Editing a Minibinder Against Thioredoxin

The target is thioredoxin from Bacillales.

Target sequence: MIEWTKEEFNDFLKSQSTGLAYFYTPLCGTCAMASKMLEVTEAVMPELKIAKIDLNYIPELALKFKVMSVPCLVFIKEGEVKEMIYAFRSVPYLLTKVREFFA

Starting binder sequence: QSASQKYIEEFKKMAEKYGAEDEFYELYDGDEEYDFDDPEDVLEFFLAFIFRILEKLSDEEFKEFIELIKKFRKEFLN

All structures and effects on binding are computed estimates, and none has been tested by experiment.

The first trial makes two edits, L47R and E55D, in helix 3 of the starting binder, which serves as the parent. L47 packs against target V44 and V91, and E55 against target M33. In the model, binding moves downward, and the parent is retained. The variant has no reliably predicted placement. A charged arginine probably suits the two valines poorly, although this trial cannot separate the edits.

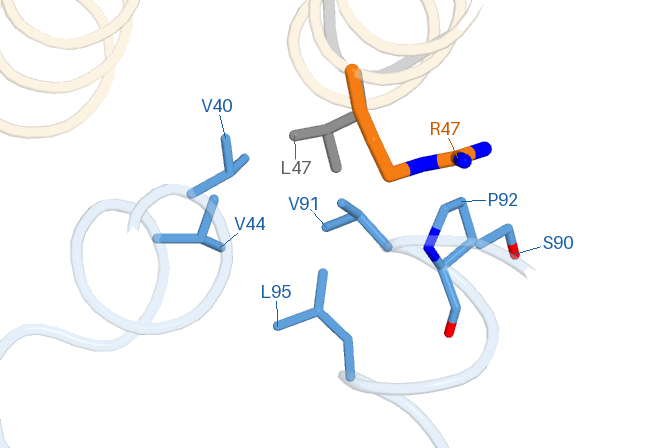
L47R, overlaid on the parent's pose near target V44 and V91, with the old side chain gray, the new one orange and target residues blue. Dashes in these pictures mark polar contacts in a single prediction; the text goes by what most predictions agree on, which may be fewer bonds.

Trial 2 makes R73E in helix 4, where the arginine rests on target V44 and P46 and hydrogen-bonds to the V44 backbone. This variant is predicted to bind about as tightly as the parent and is not kept. Glutamate preserves the packing without the hydrogen bond, which suggests that the bond contributes little.

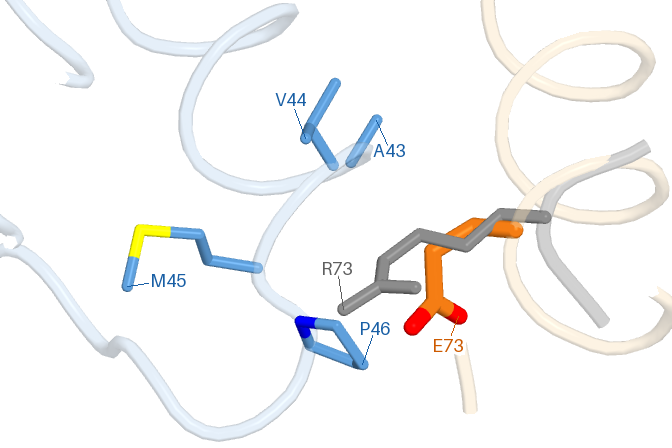
R73E beside target V44 and P46.

Trial 3 combines I50L and L54K in helix 3. I50 grazes target V40, while L54 lies against target M33 and K36. The variant is expected to be a far weaker binder than the parent and is discarded. The model cannot place it with confidence. Lysine may bring an unwelcome positive charge toward target K36, but either edit could be responsible.

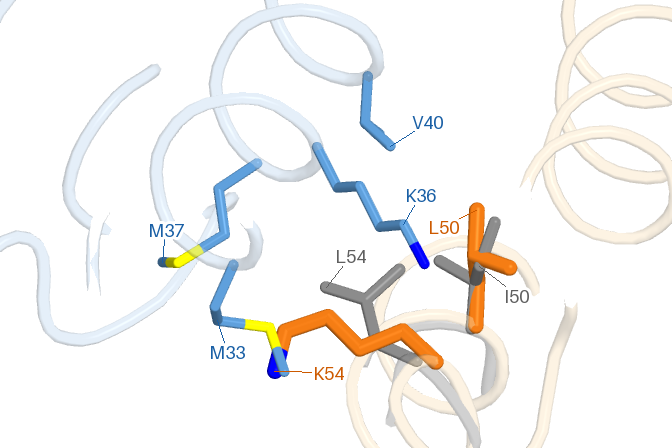
I50L and L54K, overlaid on the parent's pose near target M33, K36 and V40.

Trial 4 makes R73Q, again replacing the arginine that contacts target V44 and P46. The computed result is a gain in affinity, and the variant becomes the parent. Glutamine keeps both packing contacts and gives up the backbone hydrogen bond, while binder I66 gains contact with target E39. Since glutamate brought no gain, a neutral side chain may suit this nonpolar patch better than either charge.

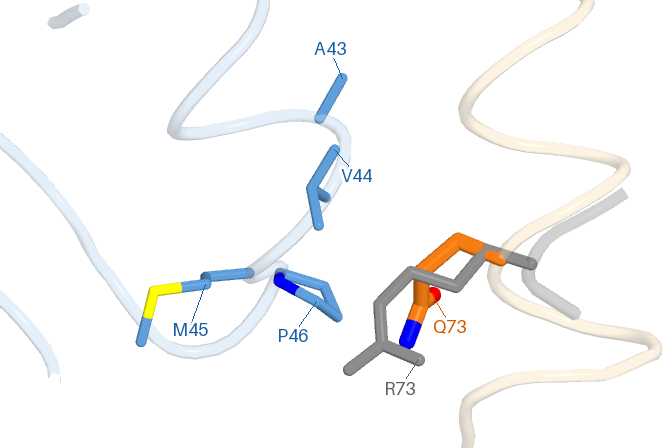
R73Q beside target V44 and P46.

Trial 5 pairs S4A in helix 1 with K63Q in helix 4. Neither original residue touches the target consistently. The pair counts as a winner for predicted binding, and both edits are carried forward. The new residues also lack steady contacts at this stage, so the contacts neither explain the gain nor show which edit supplies it.

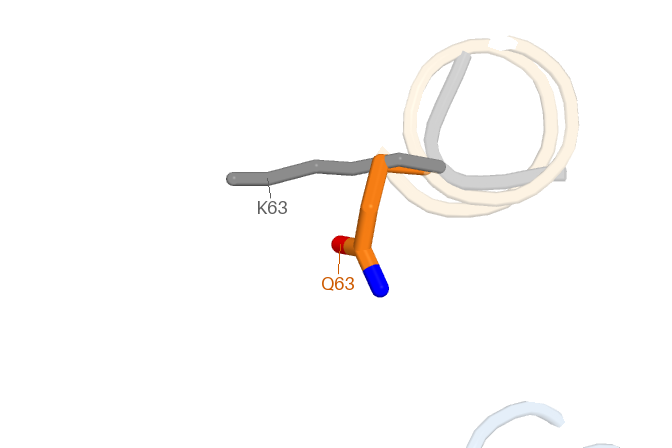
K63Q, with no target residue close enough to be drawn.

Trial 6 makes D29N in helix 2 and I66L in helix 4. D29 has no regular partner on the target, whereas I66 sits against target E39, V40 and A43. With these edits, affinity is expected to stay put, and the parent stands. N29 remains out of steady contact, and L66 keeps target E39 and V40 but loses A43. Leucine seems to be an adequate hydrophobic substitute.

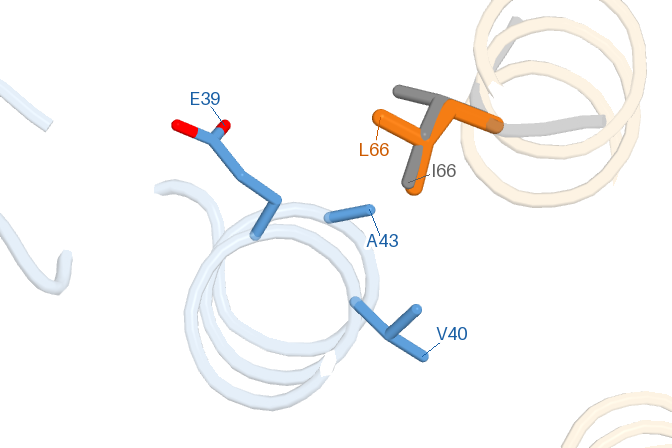
I66L beside target E39, V40 and A43.

Trial 7 reverses a charge in helix 4 with K70E, at a lysine that leans on target A43. Modeled binding falls relative to the parent, so K70 stays. Glutamate still touches the same alanine, leaving the loss unexplained by contacts. One possibility is longer-range repulsion from acidic residues on the target.

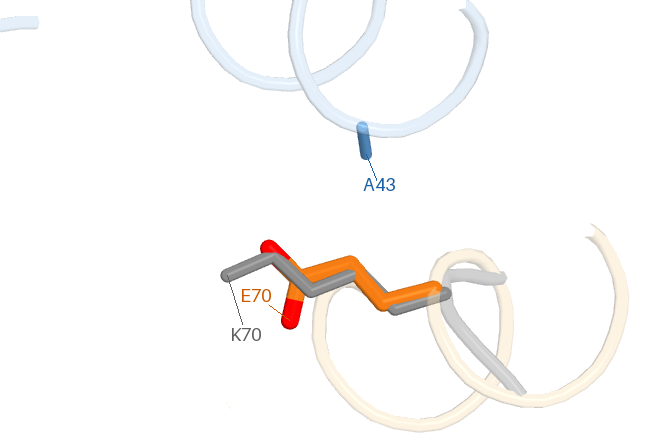
K70E beside target A43.

Trial 8 makes I69L in helix 4, where isoleucine also meets target A43. The variant is predicted to hold the target about as tightly as the parent does, and it is set aside. Leucine reaches both A43 and V44 of the target. However, binder L57 loses a backbone hydrogen bond to target K36, and binder I66 loses contact with target E39, so the changes may cancel.

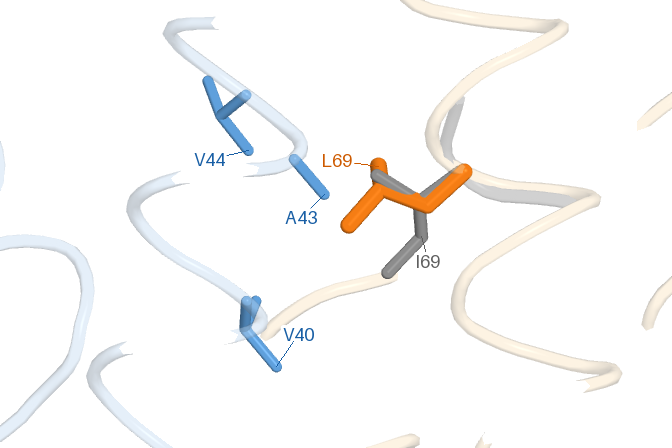
I69L beside target V40, A43 and V44.

Trial 9 makes E55H, replacing the helix 3 glutamate that rests on target M33. Built from the parent, this variant is modeled as neither a stronger nor a weaker binder, and it is not adopted. Histidine makes no lasting contact, and the backbone hydrogen bond from binder L57 to target K36 disappears. Neither lost interaction appears essential.

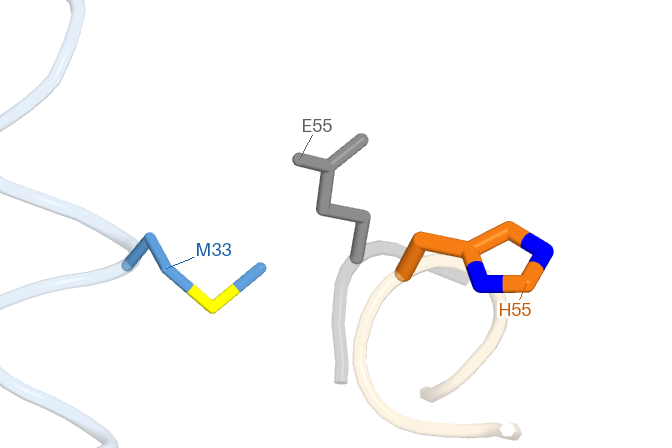
E55H near target M33.

Trial 10 makes F62D in helix 4. The phenylalanine packs against target K36, E39 and V40. The prediction is a large loss in affinity, and F62 is retained. No dependable bound arrangement emerges. Aspartate probably cannot replace the ring's broad cover of the valine and neighboring side-chain carbons, and it may also repel target E39.

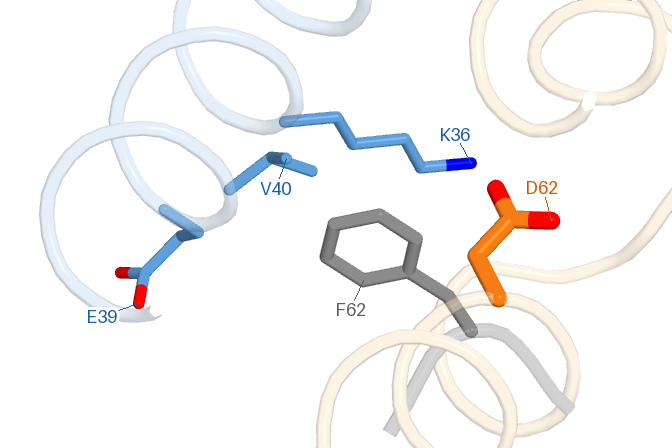
F62D, overlaid on the parent's pose near target K36, E39 and V40.

Trial 11 makes L43V in helix 3, where leucine contacts target V44. For predicted binding this edit loses by a wide margin, and the parent is unchanged. Valine still touches the same residue, so the contacts alone do not explain the drop. Its shorter reach may loosen the fit, and its branching close to the backbone is less favorable in a helix.

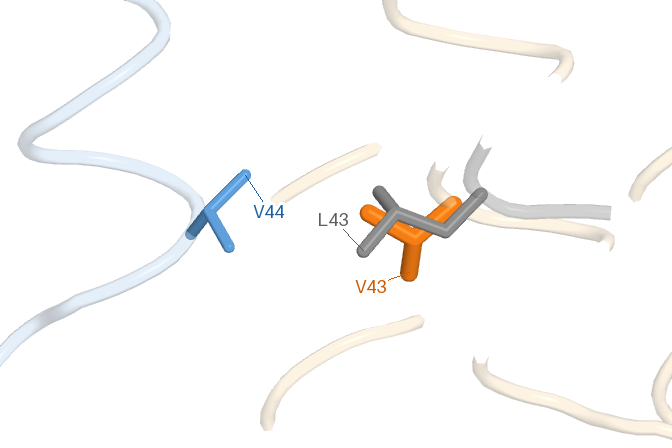
L43V beside target V44.

Trial 12 combines K13N in helix 1 with E55D. K13 has no steady target contact, and E55 lies on target M33. After these edits, predicted affinity holds about level, and neither is kept. N13 finds no partner, while the shorter D55 only brushes the methionine. This tolerance points to L47R as the likelier cause of the loss in the first trial.

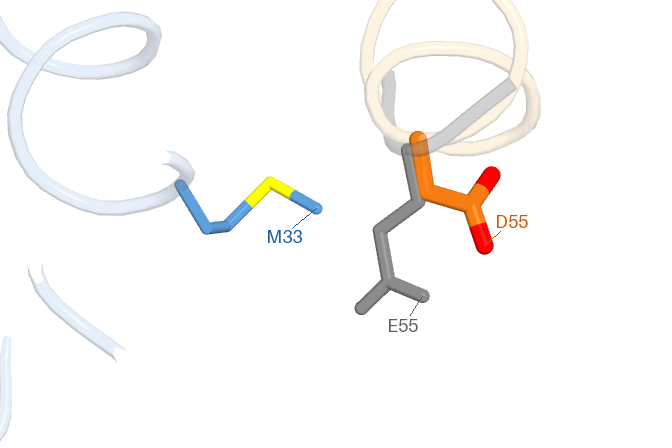
E55D near target M33.

Trial 13 makes F51Q in helix 3, where the phenylalanine makes only glancing contact with target M37 and R89. According to the model, binding rises, and this variant becomes the parent. Glutamine packs against target S90 and hydrogen-bonds to the backbone of target V91. Salt bridges also form from binder E40 to target R99 and from binder D59 to target K36. Meanwhile, binder L47 leaves target V91, and binder L57 loses its backbone hydrogen bond to target K36. The amide probably satisfies an exposed backbone group at the start of a target helix, which the ring could not do, and the distant changes suggest that the binder settles differently.

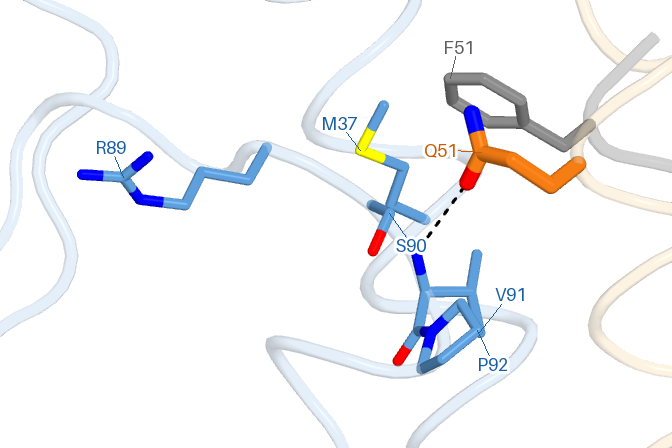
F51Q among target M37, R89, S90 and V91.

Trial 14 makes E55D alone, shortening the side chain that touches target M33. The variant is expected to bind about as tightly as the new parent, which is retained. Aspartate just grazes the methionine, and binder L54 gains contact with target M37. Close packing by binder residue 55 again appears dispensable.

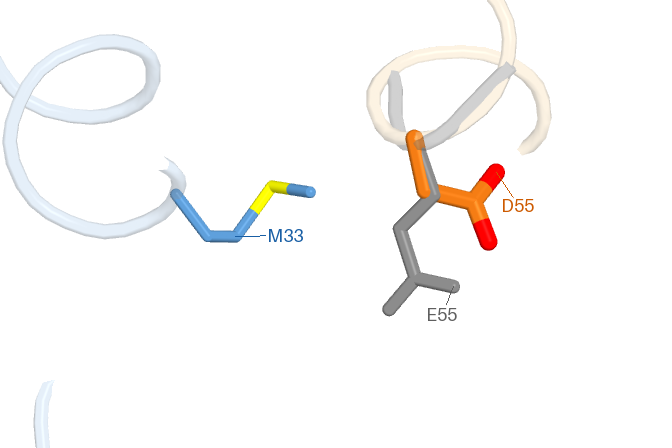
E55D beside target M33.

Trial 15 makes K70F, replacing the lysine that lies against target A43. The resulting variant is predicted to be much the weaker binder and is rejected. Phenylalanine contacts target P46 instead, perhaps because the rigid ring cannot fit where the flexible chain did. Together with K70E, this suggests that the site favors lysine's long, slender shape, its positive charge, or both.

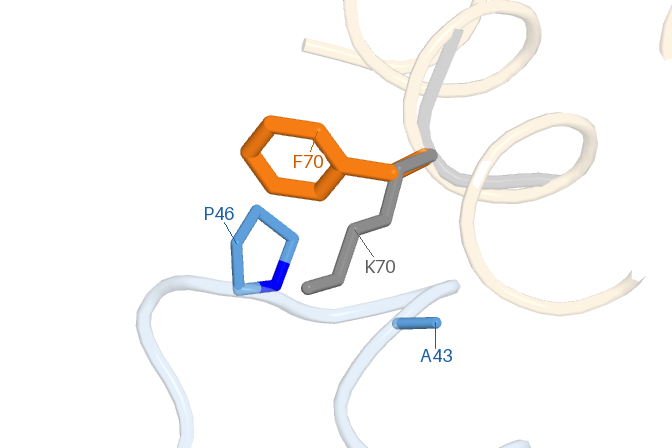
K70F beside target A43 and P46.

Trial 16 pairs A15G in helix 1 with E55D. A15 lacks any consistent target contact, while E55 meets target M33. The calculation shows essentially no change in affinity, and the parent stands. G15 likewise has no steady contact, D55 skims the methionine, and binder I69 picks up target V40. Glycine often destabilizes a helix, but no such cost is evident here.

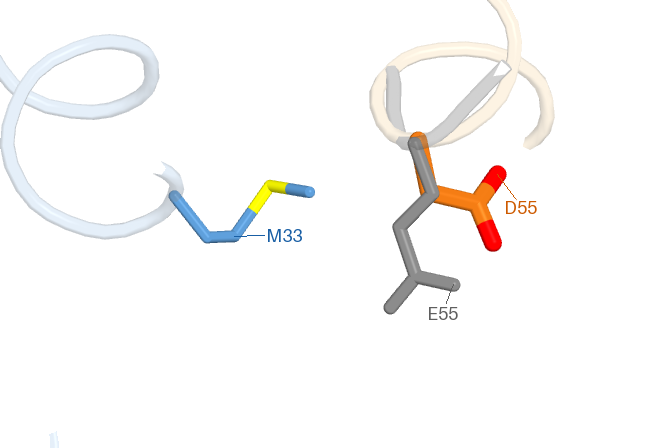
E55D next to target M33.

Trial 17 makes I66K in helix 4, where isoleucine now packs against target E39 and V40. The edit is a loser for modeled binding, so I66 stays. Lysine keeps contact with target E39 and forms a salt bridge to it, but leaves target V40. Binder Q63 also loses a hydrogen bond that it makes to target E39 in the parent. The new charge pair apparently fails to repay these losses, whereas the tolerated leucine had preserved the valine contact.

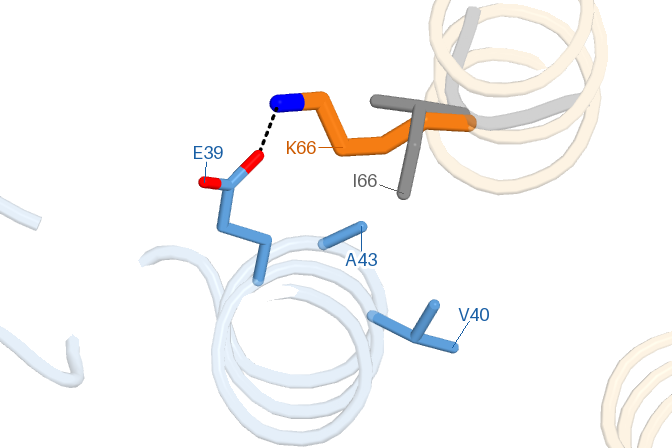
I66K beside target E39, V40 and A43.

Trial 18 combines E55L with L77D, in the loop at the binder's C-terminus. E55 rests on target M33, and L77 lightly touches target V44. With this pair, affinity is expected to decrease sharply, and both edits are dropped. L55 keeps the methionine contact, but D77 lies near the like charge of target E47. Binder E40 and D59 lose their salt bridges, and binder Q63 its hydrogen bond. In exchange, binder L47 meets target V91, binder I69 meets target V44, and binder Q73 hydrogen-bonds to that residue's backbone. Repulsion at D77 is a plausible cause, although neither edit is tested alone.

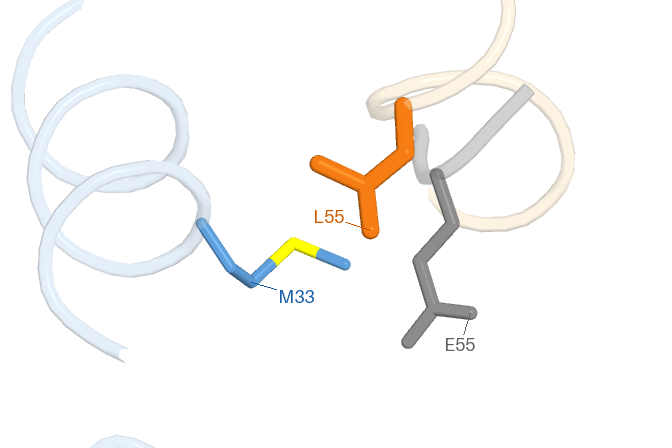
E55L beside target M33.

Trial 19 makes K13N alone, at the helix 1 lysine with no steady target contact. In the model, binding moves neither up nor down, and the parent is retained. Asparagine also makes no regular contact, consistent with a position that contributes little to the interface.

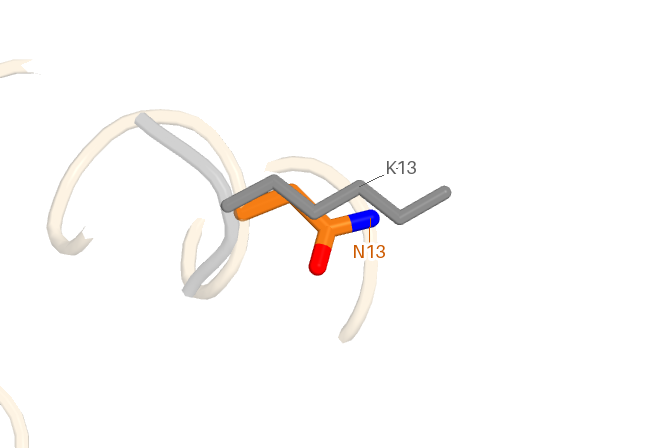
K13N, with no target residue near enough to be drawn.

The best design overall is the parent established in trial 13, carrying S4A, F51Q, K63Q and R73Q. It is predicted to bind far better than the starting design, and its interface is modeled with confidence.

Final binder sequence: QSAAQKYIEEFKKMAEKYGAEDEFYELYDGDEEYDFDDPEDVLEFFLAFIQRILEKLSDEEFQEFIELIKKFQKEFLN

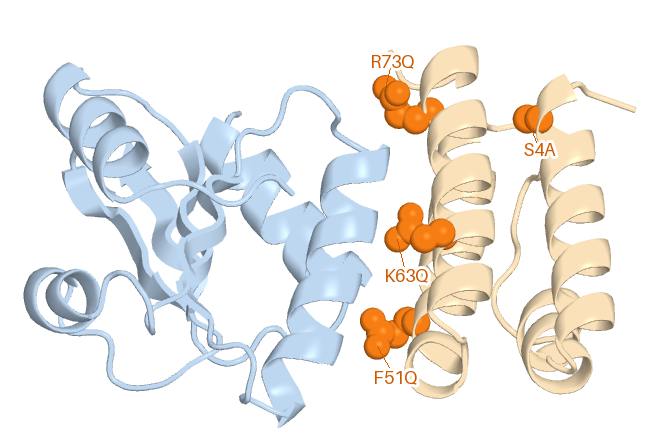
The final complex, with the target pale blue, the binder pale orange and the side chains that differ from the start shown as orange spheres.

Against this target, the predictions favor a binder whose helices 3 and 4 lay hydrophobic side chains along the target helix bearing M33, V40, A43 and V44. On the binder, this means leucine at 43, a large nonpolar ring at 62, and isoleucine or leucine at 66 and 69. Binder L47, I50 and L54 also seem worth preserving, although the evidence comes only from paired edits.

Around that core, the predictions favor glutamine at binder position 51, reaching the backbone of target V91, and at 73, resting on target V44 and P46. Lysine is preferred at binder position 70, beside target A43. Binder E40, D59 and Q63 supply polar partners for target R99, K36 and E39, respectively, though their separate contributions are untested. Binder position 55 accepts glutamate, aspartate or histidine.

The predictions disfavor putting charge into the binder's hydrophobic face, even where a salt bridge results, as well as shortening L43 to valine or replacing K70 with glutamate or phenylalanine. More tentatively, they argue against an acidic side chain near target E47.